A methionine sits midway along an exposed strand of an acyl-CoA thioesterase from Alphaproteobacteria, at the heart of the site covered by a 74-residue minibinder. Every structure and every effect on binding described here is predicted by computer, not measured.

Target sequence: MAERFTHEITVTWGDCDPAQIVYTGRIPNFCLDAINAFCDAHLGGGWFFQELDHNIGMPFVNMTIDFRAPVTPRHRLVCSVAVEKLGSKSVTFRVEGHQDGGLCFEGSFTEVFTIADQFKSREIPADIRTVLEKHRIK

Starting binder: GSTVVVYFLDALAKNPEFDEAFHEVDDDPFRETVDIYYEDDYAEGIATLVYKDDDGNLVVVELTAYKYFDDDNN

In silico complex, binder last:
Amino acid sequence: MAERFTHEITVTWGDCDPAQIVYTGRIPNFCLDAINAFCDAHLGGGWFFQELDHNIGMPFVNMTIDFRAPVTPRHRLVCSVAVEKLGSKSVTFRVEGHQDGGLCFEGSFTEVFTIADQFKSREIPADIRTVLEKHRIK
Amino acid sequence: GSTVVVYFLDALAKNPEFDEAFHEVDDDPFRETVDIYYEDDYAEGIATLVYKDDDGNLVVVELTAYKYFDDDNN
């Protein structure tokens, strides 16, 4: 149970600049995709499902990403996702991207839970909190 | 939940100053931070890029952008 959730991304030539490396500006979107995949796998649905069917929003308020090495199309990009911090109304996800066993980027992403149609902050729903606690970094 | 942040990320990815900085520091670690503040009619995104130049000096690039919400309730 110590292994983190992982999401594999196939890097395409459309993601790359002329030097055949991924545009760095695309990296945050890969992180968002990985977090949404985590939510889909563990929270009963991704962000659109939560908003449309449960009236729960999770807008982002902060992200901080450290870029360590270029991302290339030569290898699959494996993003790991874990819960770095849990507040009463917020969750901070830790995302790390690896290619061929090497760390390319790592970052922290904070979302606040809301009553979606009111866009008003709310406490993390108890069932969601229980799941997020299981994925906290030790 | 992610529509506003995707808007800011797309705008940042197309910004020439950020794009140039990404190319200049691809051999060294650098940090990107985005803070998003929500108001009734708009969101404010503040993006910061921090890297070291060839002389070892810390360089900070900061951009602020706004996304105005459509207030038409239809």

That methionine is the target's M63. The binder's first strand pairs with the target strand from V61 to F67, while two binder helices cover the neighboring surface. Each trial makes one or two substitutions in the parent, the best design so far, and is compared with it.

Q: What does E32K do in the binder's first strand?

A: Predicted affinity falls sharply. The glutamate shares a backbone hydrogen bond with target I65 and lies against target F67. The lysine variant cannot be placed reliably, so its contacts are unknown.

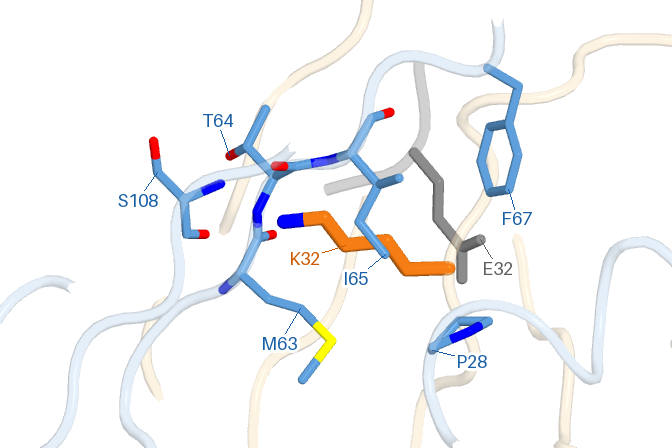
E32K overlaid on the parent's pose near target I65 and F67, with the old side chain gray, the new one orange and target residues blue. These views use one predicted model apiece and draw its polar contacts as dashes; only those that persist from model to model count as bonds in the text.

Q: How does V34Q, further along that strand, fare?

A: It is predicted to be very harmful. The valine meets target M63 through both backbone and side chain. No dependable pose emerges for glutamine, whose polar amide probably suits the methionine poorly.

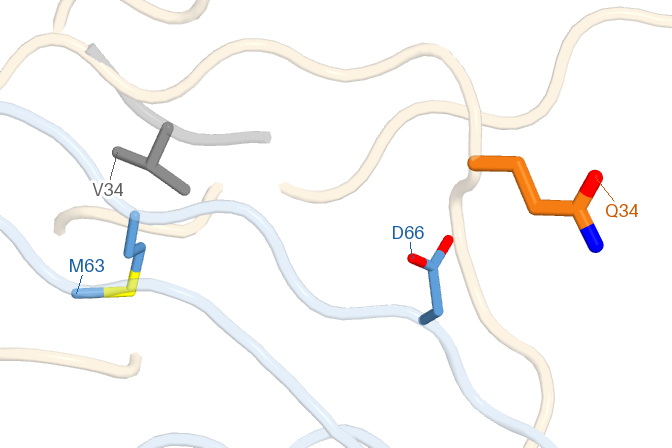
V34Q overlaid on the parent's pose, with target M63 and D66.

Q: What happens with P29H and Y38M together?

A: They are predicted to weaken binding greatly. The loop proline only grazes the target, whereas the strand tyrosine touches target P59, F60, V61 and F119 and hydrogen-bonds to the F60 backbone. Losing the tyrosine seems the likelier cause, but the substitutions are not separated and the new pose is uncertain.

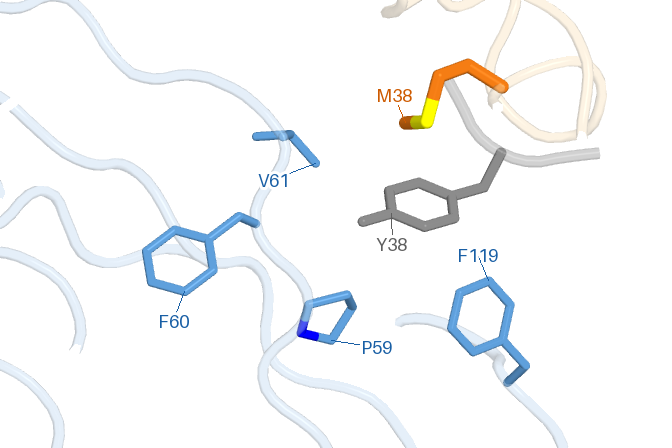
Y38M overlaid on the parent's pose, among target P59, F60, V61 and F119.

Q: What about A13E, in the first helix?

A: Predicted affinity drops steeply. The alanine rests against target G25, a close approach that may leave no room for a longer, charged side chain. There is no trustworthy model of the variant complex to confirm this.

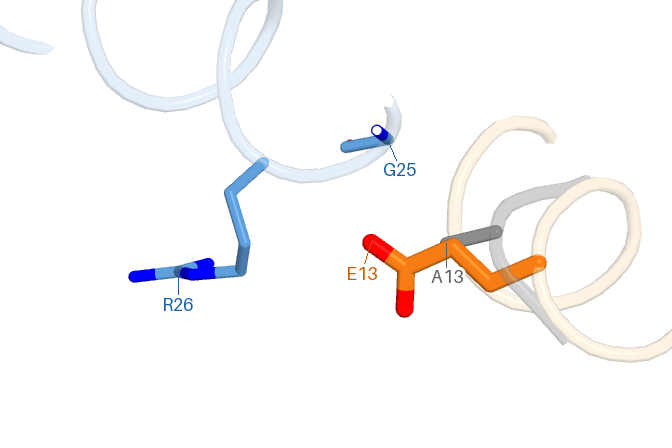
A13E overlaid on the parent's pose, beside target G25 and R26.

Q: How does E32L compare with the parent?

A: It is predicted to strengthen binding greatly, and this variant becomes the parent. Leucine keeps the backbone bond to target I65 and the contact with target F67, and a nonpolar side chain plausibly suits that ring better than either charge. The binder's second helix also gains contacts, D19 and F22 with target Y23 and F22 with the target T24 backbone, although binder L9 leaves target M63.

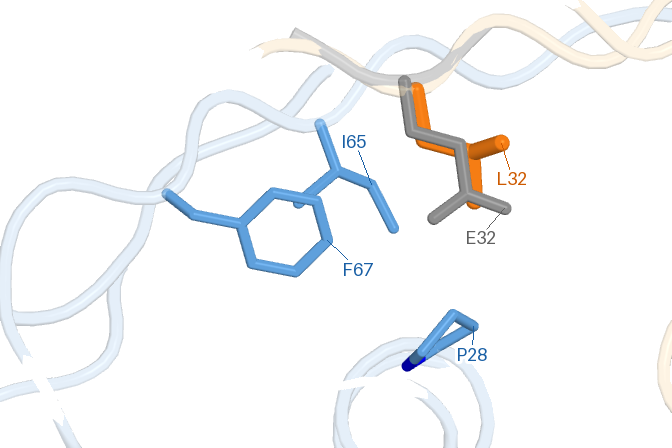
E32L with target P28, I65 and F67.

Q: What comes of pairing V6R with D26A?

A: The pair is predicted to be harmless but no help, so the parent stays. In the first helix, valine has no steady partner, while arginine hydrogen-bonds to target N29, touches target L32 and forms a salt bridge with target D33. In the loop, alanine gives up only a glancing contact with target P70.

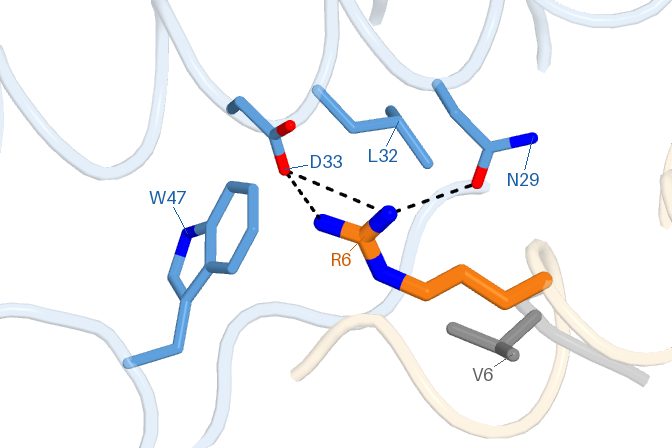
V6R with target N29, L32, D33 and W47.

Q: What is the effect of V5I, in the first helix?

A: Predicted affinity holds about level, and the substitution is not kept. Isoleucine retains valine's contacts with target L32 and F60 and also reaches M63. Elsewhere, binder F22 loses its hydrogen bonds to target T24, which may offset the added packing.

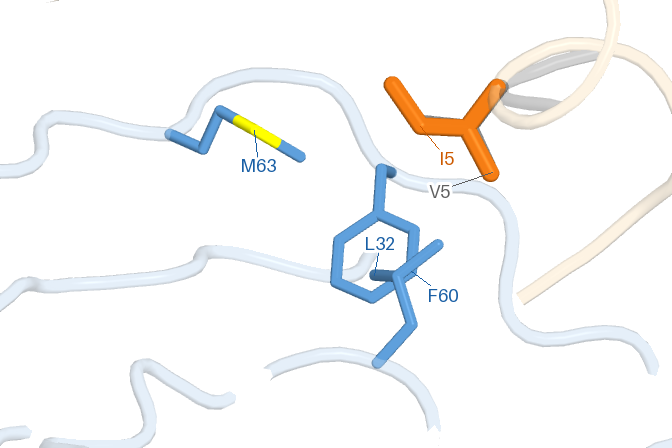
V5I with target L32, F60 and M63.

Q: And I36S, in the pairing strand?

A: A large fall in affinity is predicted. Serine keeps the backbone bond to target V61 and adds a hydrogen bond to the target F60 backbone. However, isoleucine's packing against V61 disappears, as does that of binder Y38 against F60, suggesting that nonpolar bulk matters more here than another polar link.

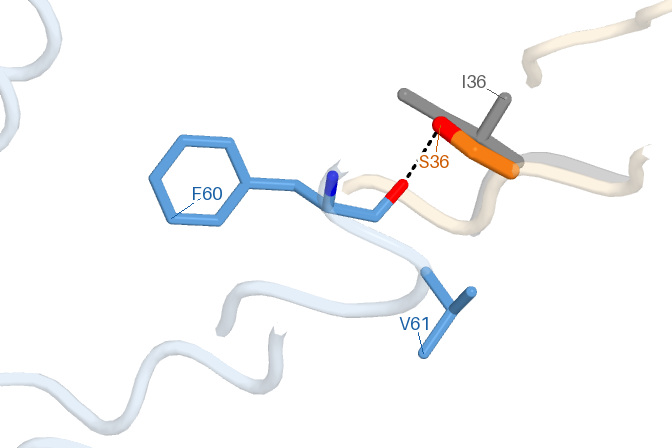
I36S with target F60 and V61.

Q: How do the strand neighbors V34S and D35F fare together?

A: They are predicted to be very harmful. In the parent, valine covers target M63 and aspartate hydrogen-bonds to target N62. The substitutions reverse this nonpolar and polar pattern, but the variant has no reliable pose, and either could be responsible.

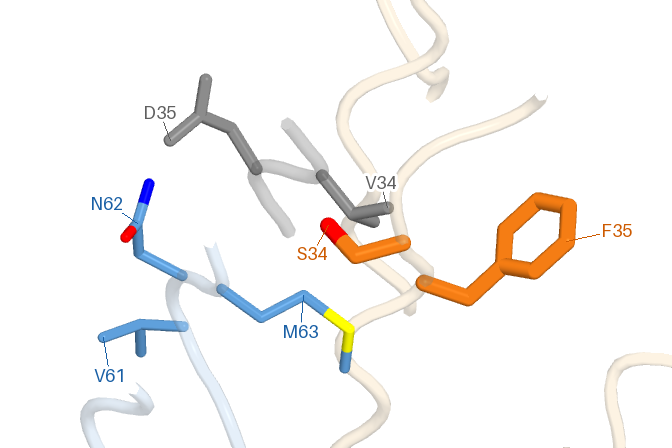
V34S and D35F overlaid on the parent's pose, along target V61, N62 and M63.

Q: What does V6R do alone?

A: Predicted binding is essentially unchanged, and the parent stays. Arginine again reaches target N29, L32 and D33, where valine makes no lasting contact. The cost of immobilizing a flexible side chain and stripping water from its charge may cancel the benefit.

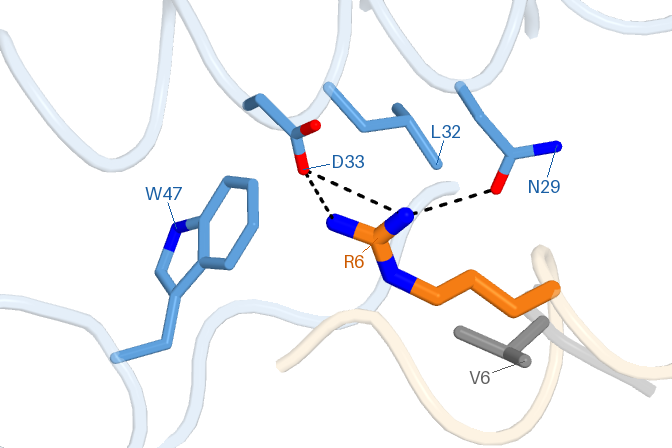
V6R as a single substitution, with target N29, L32, D33 and W47.

Q: What follows from G1L, at the binder's amino terminus?

A: Predicted affinity falls. Glycine's backbone hydrogen-bonds to target M58 and E111, whereas leucine merely brushes target E51, P59 and F119. Binder S2 picks up a bond to the M58 backbone, apparently too little to compensate.

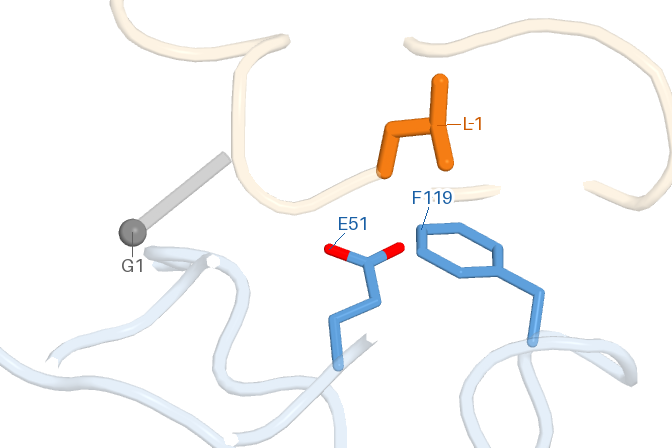
G1L with the parent overlaid on the new pose, near target E51 and F119.

Q: What happens when F22R accompanies D35L?

A: The combination is predicted to weaken binding. In the second helix, phenylalanine lies across target Y23, T24 and G25; arginine hardly engages them, and binder D19 and H23 also lose hold of Y23. On the strand, leucine touches target N62 but cannot supply aspartate's hydrogen bond. Both losses may contribute.

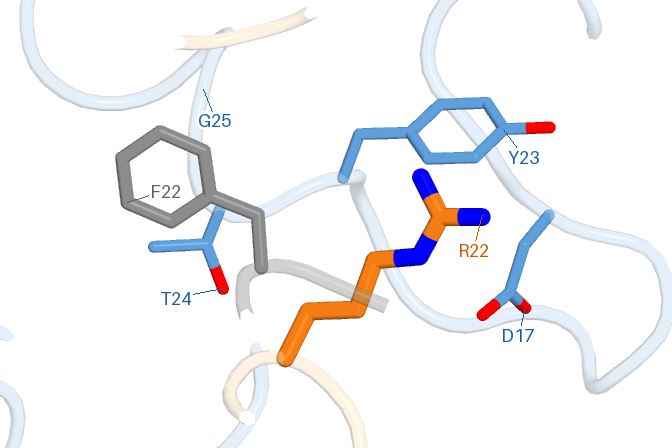
F22R with target D17, Y23, T24 and G25.

Q: How about F30H with Y38L, at opposite ends of the strand?

A: Together they are predicted to be harmful. Histidine preserves phenylalanine's backbone bond and packing with target F67. Leucine still reaches target P59 and F119 but loses tyrosine's contacts with F60 and V61, including the hydrogen bond. That points to position 38 without isolating it.

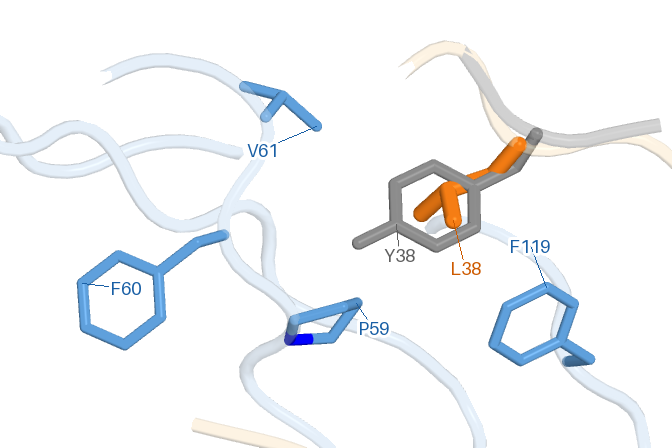
Y38L with target P59, F60, V61 and F119.

Q: What do L9Y and D27M do?

A: Predicted affinity falls a long way. In the first helix, leucine sits against target P28 and L32, while tyrosine meets G25 and P28 instead. The loop methionine gains target P70, where aspartate only skims R68, and binder G1 loses both its backbone bonds. The bulky ring may displace the helix, though the pair leaves the cause open.

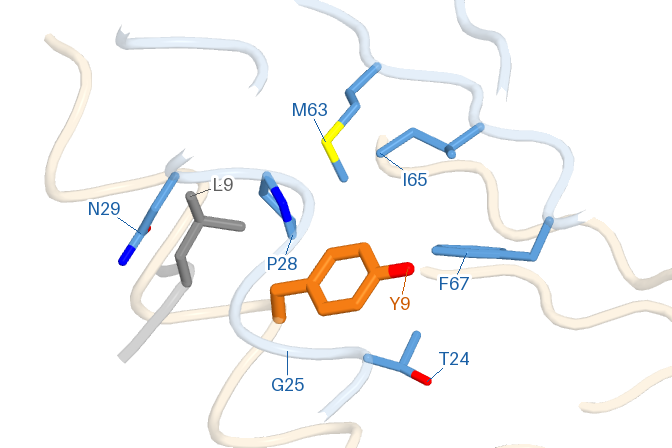
L9Y with nearby target residues, including G25, P28 and M63.

Q: How does G1E fare?

A: It is predicted to weaken binding. Glycine's bonds to target M58 and E111 are lost, and the glutamate lies near the like charge of target E51. Repulsion may contribute, but uncharged leucine loses the same bonds, so simply having a side chain may be the trouble.

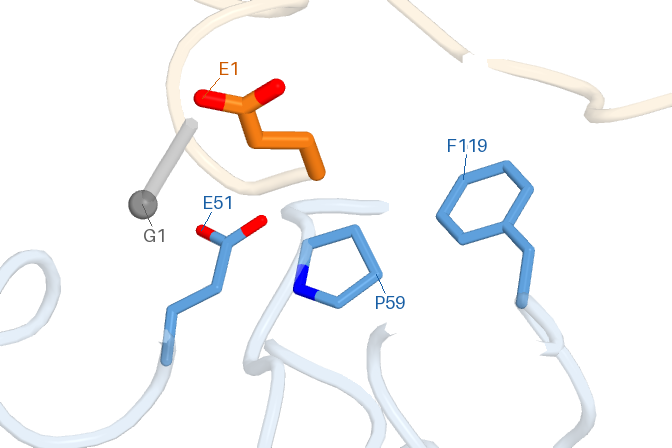
G1E with the parent overlaid on the new pose, near target E51, P59 and F119.

Q: What results from G1F plus I36V?

A: The pair is predicted to be strongly harmful. Phenylalanine trades glycine's bonds for a backbone bond to target E51 and contact with target F119. Valine maintains strand pairing with target V61 but, like serine, lacks isoleucine's packing there. The two costs may add up.

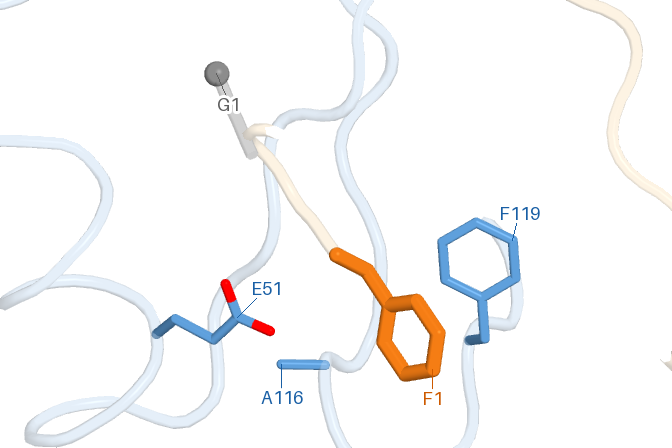
G1F with the parent overlaid on the new pose, near target E51, A116 and F119.

Q: What about R31Y and L32M, side by side on the binder's strand?

A: Predicted affinity falls. Tyrosine leans on target D66 but gives up arginine's salt bridge to it and contact with target T64. Methionine keeps leucine's links to target I65 and F67 and adds P28. The missing salt bridge is a plausible cause, though neither substitution is tested alone.

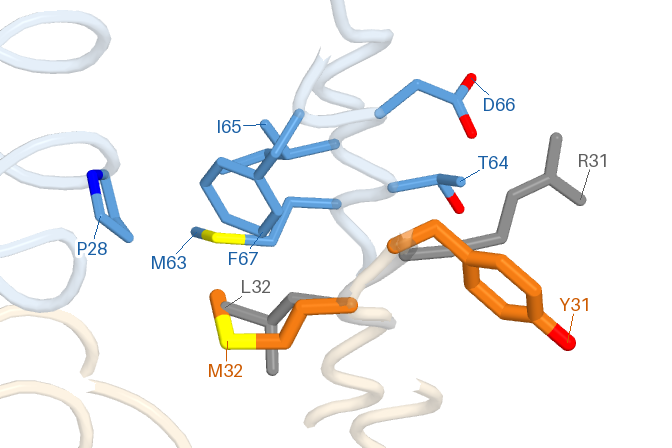
R31Y and L32M with target P28 and the strand from M63 to F67.

Q: What happens with V5L and F30A together?

A: Predicted affinity rises, and both are carried forward. Leucine adds target M63 to valine's contacts with target L32 and F60. Alanine loses the ring's packing against target F67 but retains the backbone bond, and binder D26 gains hydrogen bonds to target T24, despite nearing the negative charge of target D17. Isoleucine at position 5 also reaches M63 without a predicted gain, so that contact alone does not explain the result, and neither substitution can be singled out.

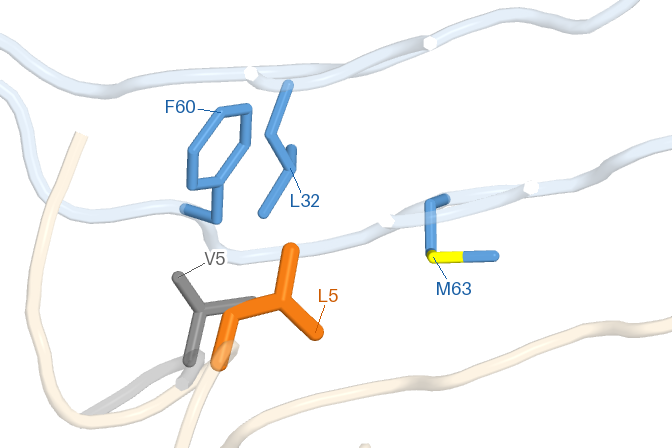
V5L with target L32, F60 and M63.

The best design of the series carries V5L, F30A and E32L, and is predicted to bind far more strongly than the start, with a confidently modelled interface.

Final binder: GSTVLVYFLDALAKNPEFDEAFHEVDDDPARLTVDIYYEDDYAEGIATLVYKDDDGNLVVVELTAYKYFDDDNN

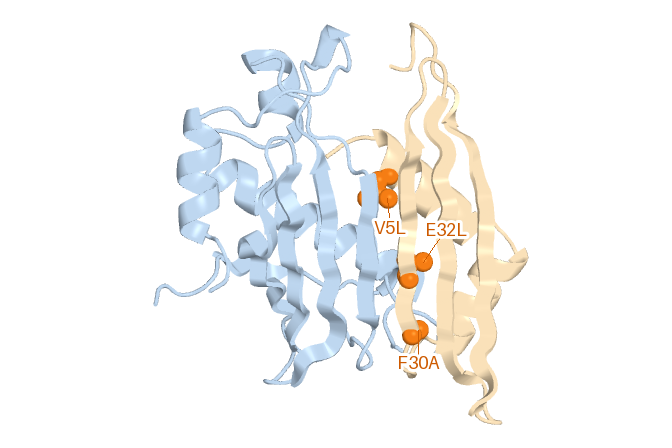
The final complex, with the target pale blue, the binder pale orange and the side chains from V5L, F30A and E32L as orange spheres.

Q: What does this target want from a binder?

A: The predictions favor a strand whose positions 30, 32, 34 and 36 pair through the backbone with target F67, I65, M63 and V61. Alanine suffices at 30, at least alongside L5, while the others do best with nonpolar L32, V34 and I36. Binder Y38 adds a broad ring and a hydrogen bond beside target F60. Between these, binder R31 and D35 offer polar partners to target D66 and N62. In the helices, the favored binder residues are aliphatic L5 and L9, small A13 and aromatic F22, with glycine at the amino terminus. The evidence for positions 9, 22, 31, 35 and 38 comes only from paired substitutions.

The predictions argue against charge at binder position 32, polar side chains at 34 or 36, a long acidic one at 13, and replacing G1. They also give little reward for extra contacts as such: arginine at 6 adds a salt bridge and a hydrogen bond yet leaves predicted affinity about where it was.